User: The target is sulfur reduction protein DsrE from Verrucomicrobiota.

Target sequence: MEQEQVPKARKLGILISVAPTHASFHHGLQLAAAALTAKDEVYLYCLDDAVAGVEDQRVQTLRGHGLRLFACAYACQRRKIVPGENALYGGLTLLNDVMSATDRFVSFN

Starting minibinder: MSEEELEEKIPEKLYEIIWMDDEDEEELEEKSEELLELLREEKEDPPISIVYEENGENKFLQWSRKGDKLERIERVIEDKEELRKLL

The predicted pose of the binder on its target:
Amino acid sequence: MEQEQVPKARKLGILISVAPTHASFHHGLQLAAAALTAKDEVYLYCLDDAVAGVEDQRVQTLRGHGLRLFACAYACQRRKIVPGENALYGGLTLLNDVMSATDRFVSFN
Amino acid sequence: MSEEELEEKIPEKLYEIIWMDDEDEEELEEKSEELLELLREEKEDPPISIVYEENGENKFLQWSRKGDKLERIERVIEDKEELRKLL
């Protein structure tokens, strides 16, 4: 049984709060992709306008590669976006949990 | 620089920076300046915040453009609610 040769994965949290059309949204996803390739555990929380990107194909492709996807339920409600099953939806308490669980946290605003 | 080169270099530099320890301040400053130059090539200048916990402290690092200069801000934030307000 291989039990202790593999280092524990580092946990990276990413917050994006801008719309999917902004360059910073793309930069956040590029960082997530690089981190997944490096075998980090990657958590992405979509806040404000970024909730429109939960179902973006770029995001869902990363989710297929292991990205853990979260989104603000209140931001969805305000924007009349119906939460689907492809992310965990919650509030700012959920965001605080992600920030507390990760070893590094980066925001793209 | 071409859009293709920027797409490769920006995430590489970000990834290098986010896992650096603060014991190598000269290297962190150099890489941070390189990152901000790459962001200028995008003709956008958004703030980027890196938050991490070290020895029971939440550190807040931000690079932002102020005129023609880049400014690094480092803070120790003890309350997670205060940290959220900064984001």
């Amino acid at each position: 049984m291989e039990q202790e040769q593999v280092p524990k994965a580092r946990k990276l949290g990413i917050l994006i709060s801008v719309a999917p059309t902004h360059a910073s949204f793309h930069h956040g996803l590029q960082l997530a992709a690089a981190a997944l390739t490096a075998k980090d555990e990657v958590y992405l929380y979509c806040l404000d306008d970024a909730v429109a990107g939960v179902e973006d194909q770029r995001v869902q492709t990363l989710r297929g590669h292991g990205l853990r996807l979260f989104a603000c339920a209140y931001a969805c409600q305000r924007r009349k976006i119906v939460p689907g099953e492809n992310a965990l939806y919650g509030g700012l308490t959920l965001l605080n949990d992600v920030m507390s669980a990760t070893d590094r946290f980066v925001s793209f605003n | 620089m071409s859009e293709e080169e920027l797409e490769e270099k920006i995430p590489e530099k970000l990834y290098e920076i986010i896992w650096m320890d603060d014991e190598d301040e000269e290297e962190l400053e150099e890489k941070s300046e390189e990152l901000l130059e790459l962001l200028r090539e995008e003709k956008e200048d958004p703030p980027i915040s890196i938050v991490y916990e070290e020895n029971g402290e939440n550190k807040f690092l931000q690079w932002s453009r102020k005129g023609d200069k880049l400014e690094r801000i480092e803070r120790v934030i003890e309350d997670k609610e205060e940290l959220r307000k900064l984001l």

Expert: All structures and outcomes here are computed predictions, plausible but not confirmed by measurement.

User: What do p.Ile48Asn, p.Ile50Asp and p.Tyr52Trp do to the binder?

Expert: The mutant ranks about the same, so the start remains the working design. Along the binder's first strand, Asn48 hardly reaches the target, Asp50 loses the packing on target Val106, and Trp52 trades target Arg104 for Phe105, Val106 and Ser107. The pose shifts and two backbone hydrogen bonds between the strands disappear, perhaps offsetting the new packing.

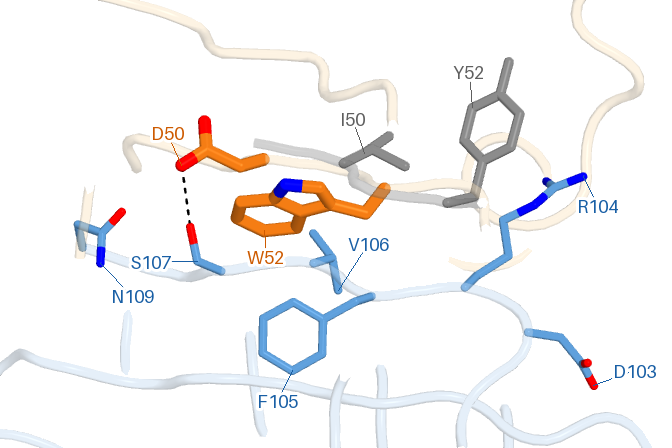
Changes p.Tyr52Trp and p.Ile50Asp near target Arg104 to Ser107, with old side chains gray, new ones orange and target residues blue. The close-ups each come from a single predicted structure, whose polar contacts are dashed; the text counts only contacts that most of the models share.

User: What about p.Ile48Val with p.Tyr52Phe?

Expert: The pair is predicted to be tolerated, but is not kept. Binder position 48 stays marginal, and Phe52 rests against target Arg104 as tyrosine does, suggesting that the hydroxyl is dispensable.

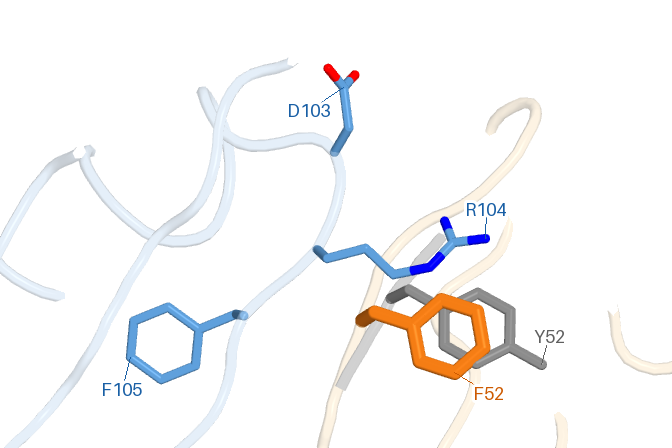
Change p.Tyr52Phe beside target Asp103, Arg104 and Phe105.

User: And p.Tyr15Lys, p.Asp21Glu and p.Lys80Thr?

Expert: The modelled interaction gets weaker, and the changes are dropped. Tyr15, in the binder's first helix, covers target Leu31, Ala35 and Ala38 and hydrogen-bonds to Asp40, whereas lysine only grazes this largely nonpolar patch. Binder Glu21 loses the salt bridge to target Arg104, and Thr80 stays peripheral. Either loss could contribute.

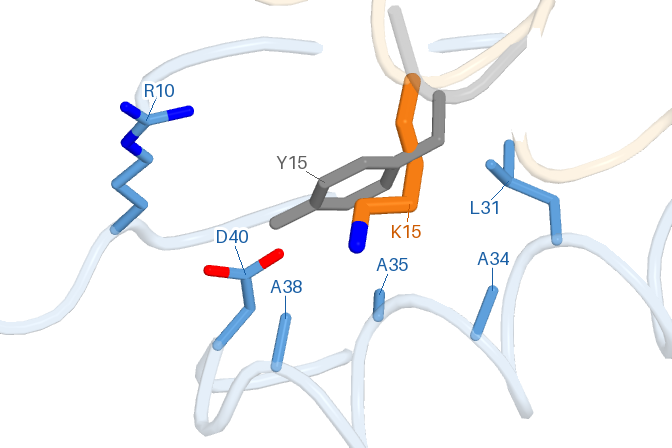
Change p.Tyr15Lys facing target Leu31, Ala35, Ala38 and Asp40.

User: How do p.Tyr15Phe and p.Glu53Asn fare?

Expert: They come out level in the prediction and are not adopted. Binder Phe15 keeps a ring on the nonpolar patch but cannot hydrogen-bond to target Asp40. On the binder's strand, Asn53 adds backbone hydrogen bonds with target Asp103 and Arg104, possibly compensating.

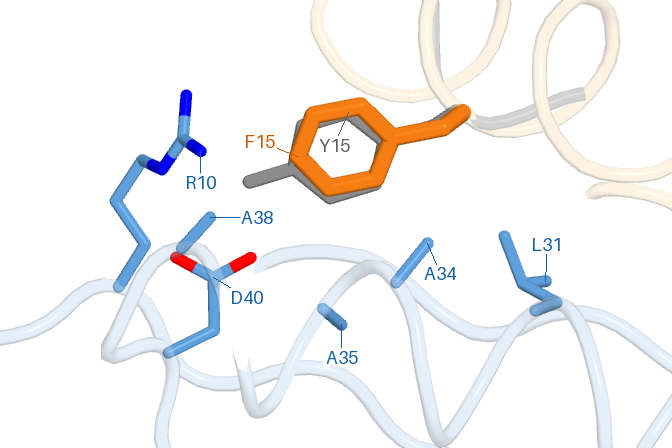
Change p.Tyr15Phe among target Leu31, Ala34, Ala35 and Ala38.

User: What happens with p.Glu7Ser, p.Pro11Val and p.Tyr15Phe?

Expert: This mutant ranks better and becomes the working design. Binder Ser7 hydrogen-bonds to target His27, replacing glutamate's bonds to His26 and Gln30. Where proline meets only target Gln30, Val11 also reaches His27 and Leu31, while binder Phe15 retains the nonpolar patch. Binder Glu4 picks up target His26 and Gln30. Removing proline may also steady the helix, but no change is isolated.

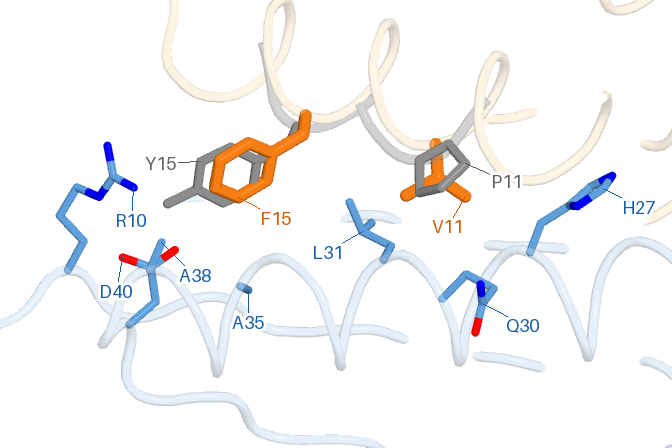
Changes p.Tyr15Phe and p.Pro11Val along target His27, Gln30, Leu31 and Ala35.

User: What about p.Pro47Leu with p.Leu83Phe?

Expert: The modelled interaction gets much stronger, and both changes join the working design. Binder Leu47 packs against target Asn109 and forms a backbone hydrogen bond with it. Unlike proline, leucine has a backbone NH, which may help extend the strand pairing. In the binder's third helix, Phe83 keeps target Met99 and adds Phe105. The two contributions cannot be separated.

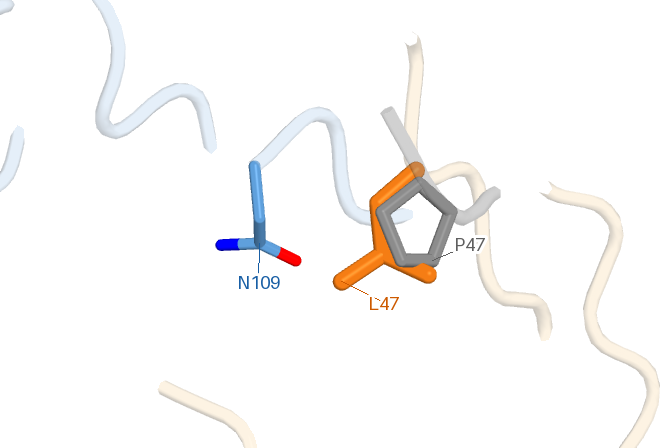
Change p.Pro47Leu next to target Asn109.

User: And p.Ile18Ala, p.Glu53Arg and p.Lys80Ile?

Expert: The combination is predicted to be damaging and is discarded. Binder Ala18 keeps the backbone hydrogen bond to target Arg104 but loses isoleucine's packing against Leu12, Leu31, Arg104 and Val106, probably leaving a hydrophobic gap. Binder Arg53 finds no lasting partner, while Ile80 adds contact with target Ser100.

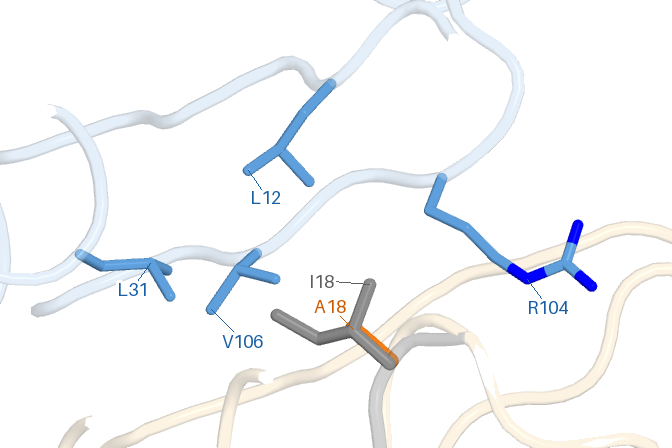
Change p.Ile18Ala amid target Leu12, Leu31, Arg104 and Val106.

User: How does p.Phe15Leu with p.Glu44Asp compare?

Expert: It ranks about equally, leaving the working design unchanged. Binder Leu15 holds target Leu31 but falls short of Ala35 and Ala38. In the binder's loop, Asp44 loses a hydrogen bond to target His22 yet still lies against it and bonds to the Ala23 backbone. A smaller hydrophobic residue seems sufficient at 15.

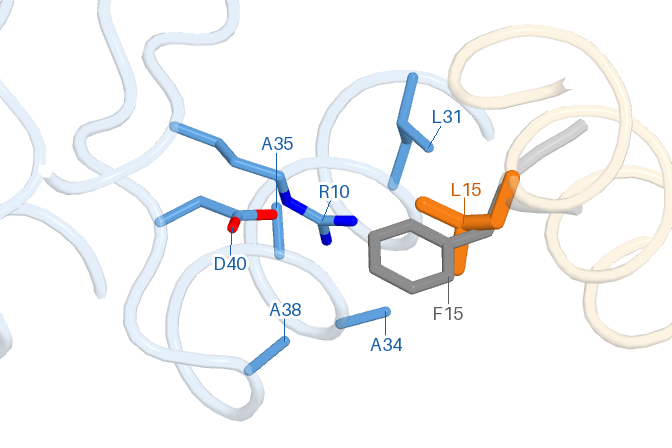
Change p.Phe15Leu opposite target Leu31, Ala35 and Ala38.

User: What do p.Leu14Tyr and p.Leu47Ile do?

Expert: They come out far behind in the prediction and are dropped. Binder Tyr14 touches target Leu31 and Val106 as well as Phe108, while Ile47 keeps the backbone bond to target Asn109 but loses its packing. The contacts alone do not explain so large a fall; a bulky, polar-tipped ring may fit this hydrophobic site poorly.

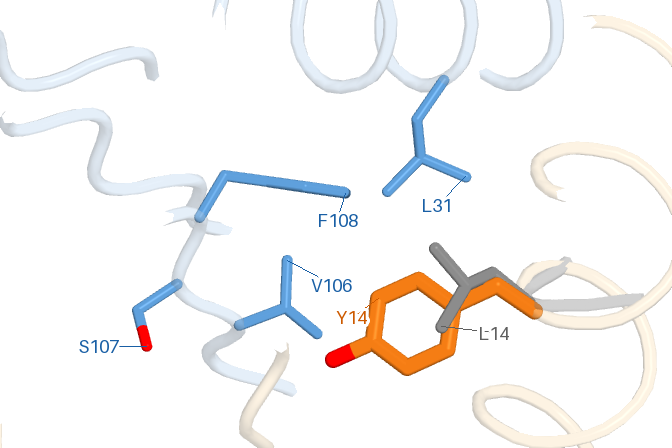
Change p.Leu14Tyr near target Leu31, Val106 and Phe108.

User: And p.Val11Trp, p.Leu14Tyr and p.Ile50Val?

Expert: This mutant ranks far worse and is set aside. Binder Trp11 leaves target His27, Gln30 and Leu31 for Ala34, Tyr14 again adds target Leu31, and Val50 still meets target Val106. Binder Trp19 also loses target Asp40. Two enlarged side chains may crowd the helix face, and Tyr14 is suspect for appearing in both steep declines, though never alone.

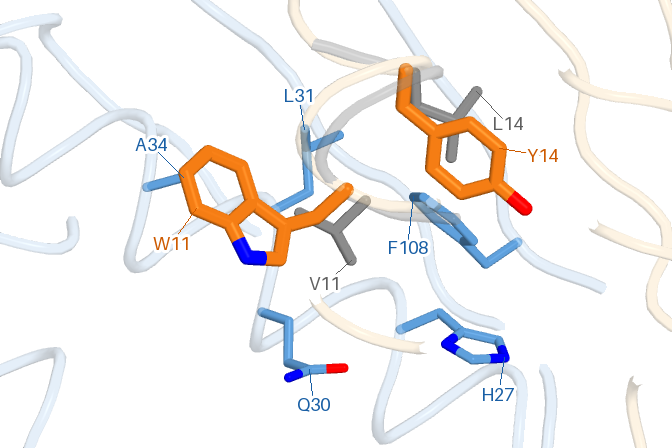
Changes p.Val11Trp and p.Leu14Tyr around target His27, Leu31, Ala34 and Phe108.

User: What about p.Glu42Gln, p.Glu44Asp and p.Arg84His?

Expert: The modelled interaction holds steady, and none is kept. Binder Gln42 retains target His27 and adds Ala23 and Ser24, while Asp44 again gives up the hydrogen bond to target His22. Binder His84 gains target Leu95 and Asn96. These extra contacts bring no net benefit.

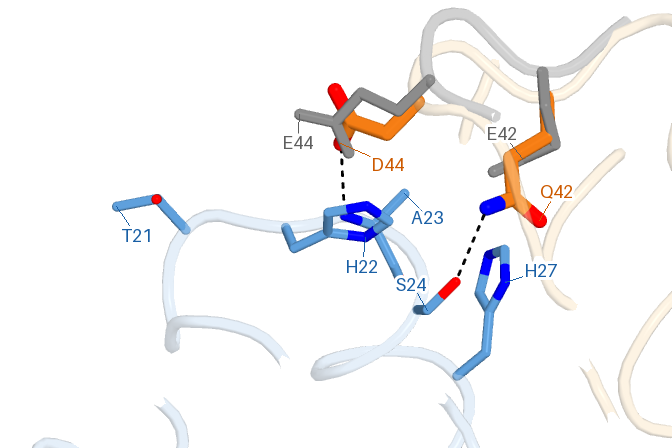
Changes p.Glu42Gln and p.Glu44Asp by target His22, Ala23, Ser24 and His27.

User: How do p.Ile18Val and p.Phe83Met fare?

Expert: They are predicted to be tolerated, without replacing the working design. Binder Val18 loses target Leu12 and Leu31 but, unlike alanine, still sits against Arg104 and Val106, which may be enough. Binder Met83 keeps target Met99 and releases Phe105.

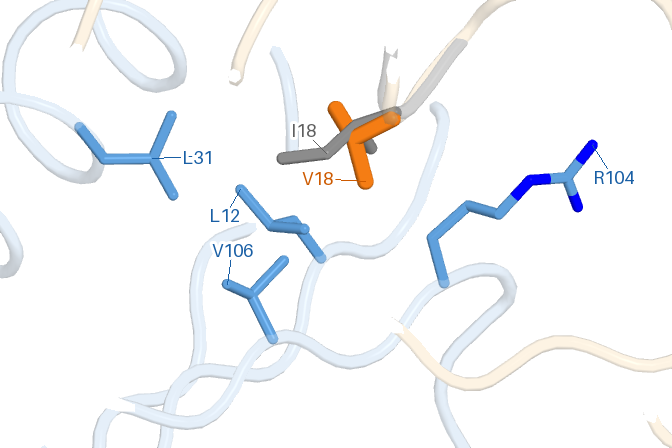
Change p.Ile18Val among target Leu12, Leu31, Arg104 and Val106.

User: And p.Glu44Asp with p.Tyr52Leu?

Expert: The ranking hardly moves, so the working design stands. Binder Asp44 nestles against target His22 and Ala23, and Leu52 takes over tyrosine's contact with target Arg104. Position 52 apparently needs no aromatic ring.

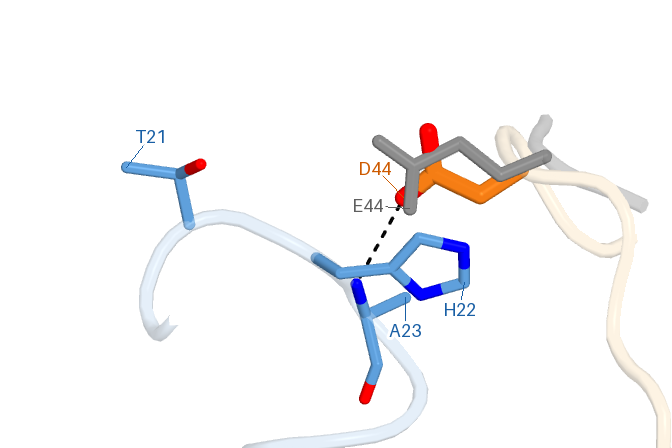
Change p.Glu44Asp beside target Thr21, His22 and Ala23.

User: What happens with p.Glu42Ile and p.Pro46His?

Expert: The prediction is roughly a tie, and neither is carried forward. Binder Ile42 cannot make glutamate's hydrogen bond to target His27, but His46, in the same binder loop, bonds to target Ser24 and His27. One polar contact may substitute for another.

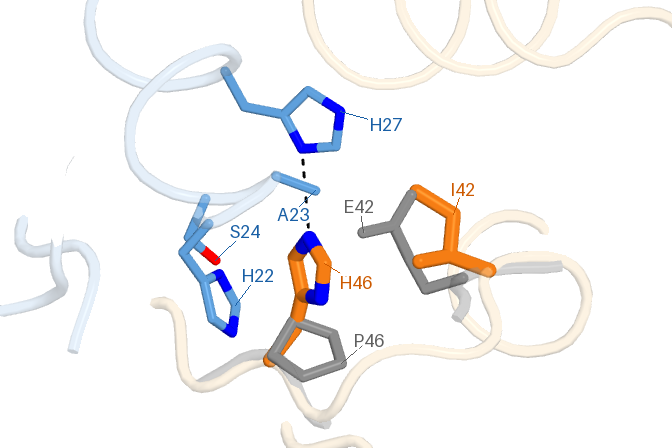
Changes p.Pro46His and p.Glu42Ile near target Ser24 and His27.

User: What about p.Ser49Phe with p.Phe83Ile?

Expert: This mutant ranks alongside the working design and is not adopted. Binder Phe49 preserves the backbone bond to target Ser107 and adds packing there and on Phe105. Binder Ile83 holds target Met99 but loses Phe105, so the effects may cancel.

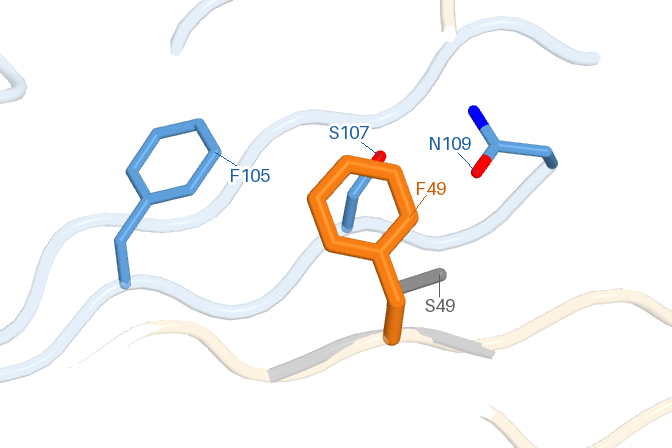
Change p.Ser49Phe alongside target Phe105, Ser107 and Asn109.

User: And p.Pro46Asp, p.Leu47Thr and p.Phe83Ile?

Expert: Together they are predicted to be tolerated, though not kept. Binder Asp46 gains a hydrogen bond to target Ser24, while Ile83 only brushes target Met99. Binder Thr47 loses the packing on target Asn109 but keeps the backbone bond, suggesting that the backbone matters most here.

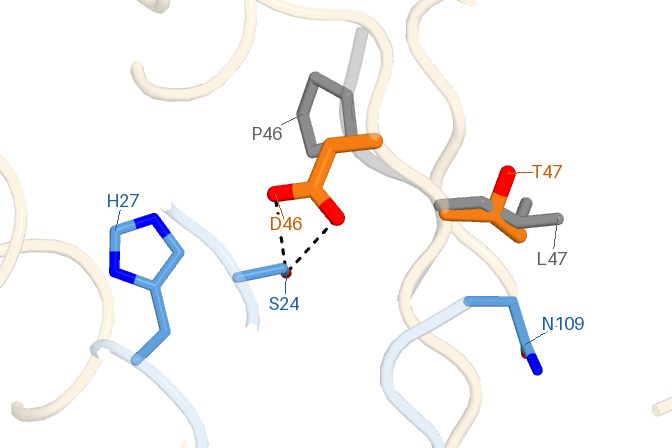
Changes p.Leu47Thr and p.Pro46Asp with target Ser24, His27 and Asn109.

User: How do p.Ser49Asp and p.Leu87Pro compare?

Expert: The modelled interaction gets much weaker, and both are rejected. Binder Asp49 adds hydrogen bonds to target Ser107 and Asn109, while Pro87 loses the terminal leucine's contact with target Leu15. Partly burying a charge, losing hydrophobic packing, or both could be responsible.

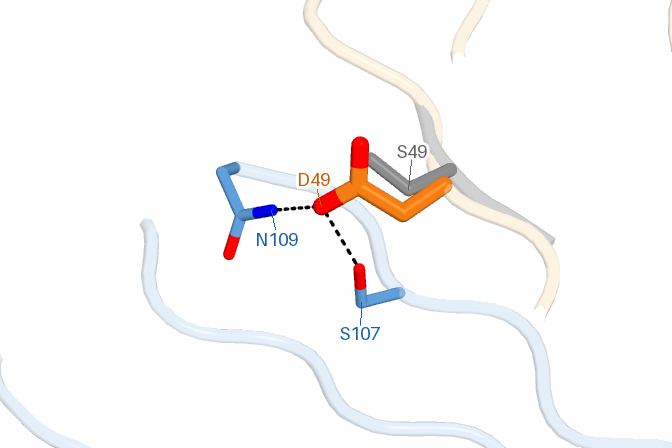
Change p.Ser49Asp next to target Ser107 and Asn109.

User: Which design ranks best overall?

Expert: The one carrying p.Glu7Ser, p.Pro11Val, p.Tyr15Phe, p.Pro47Leu and p.Leu83Phe, which comes out far ahead of the start in the prediction.

Its sequence is: MSEEELSEKIVEKLFEIIWMDDEDEEELEEKSEELLELLREEKEDPLISIVYEENGENKFLQWSRKGDKLERIERVIEDKEEFRKLL

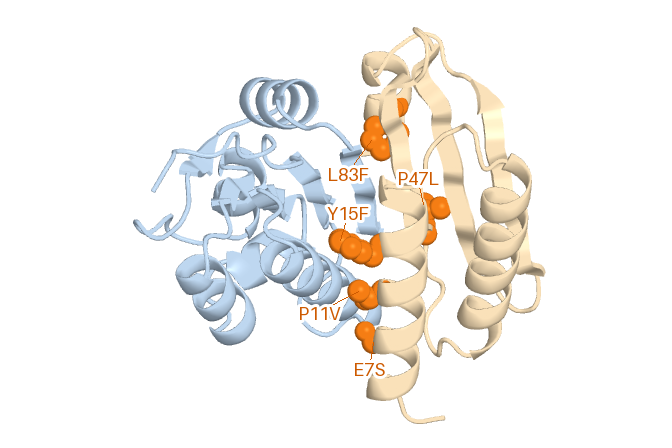
The final complex, with the target pale blue, the binder pale orange and side chains that differ from the start as orange spheres.

User: What does this target want from a binder?

Expert: The predictions favor a hydrophobic face on the binder's first helix: compact Val11 against target His27, Gln30 and Leu31, Leu14 against target Phe108, phenylalanine or leucine at 15, and isoleucine or valine at 18.

They also favor backbone pairing of binder positions 47, 49 and 51 with target Asn109, Ser107 and Phe105, with leucine or threonine rather than proline at 47. Hydrophobic residues at binder 83 and 87 cover target Met99 and Leu15, while the binder's polar loop at 42 to 46 accepts variety.

Although the evidence comes from combined changes, the predictions argue against bulky rings at binder 11 and 14, lysine at 15, alanine at 18, aspartate at 49 and proline at 87.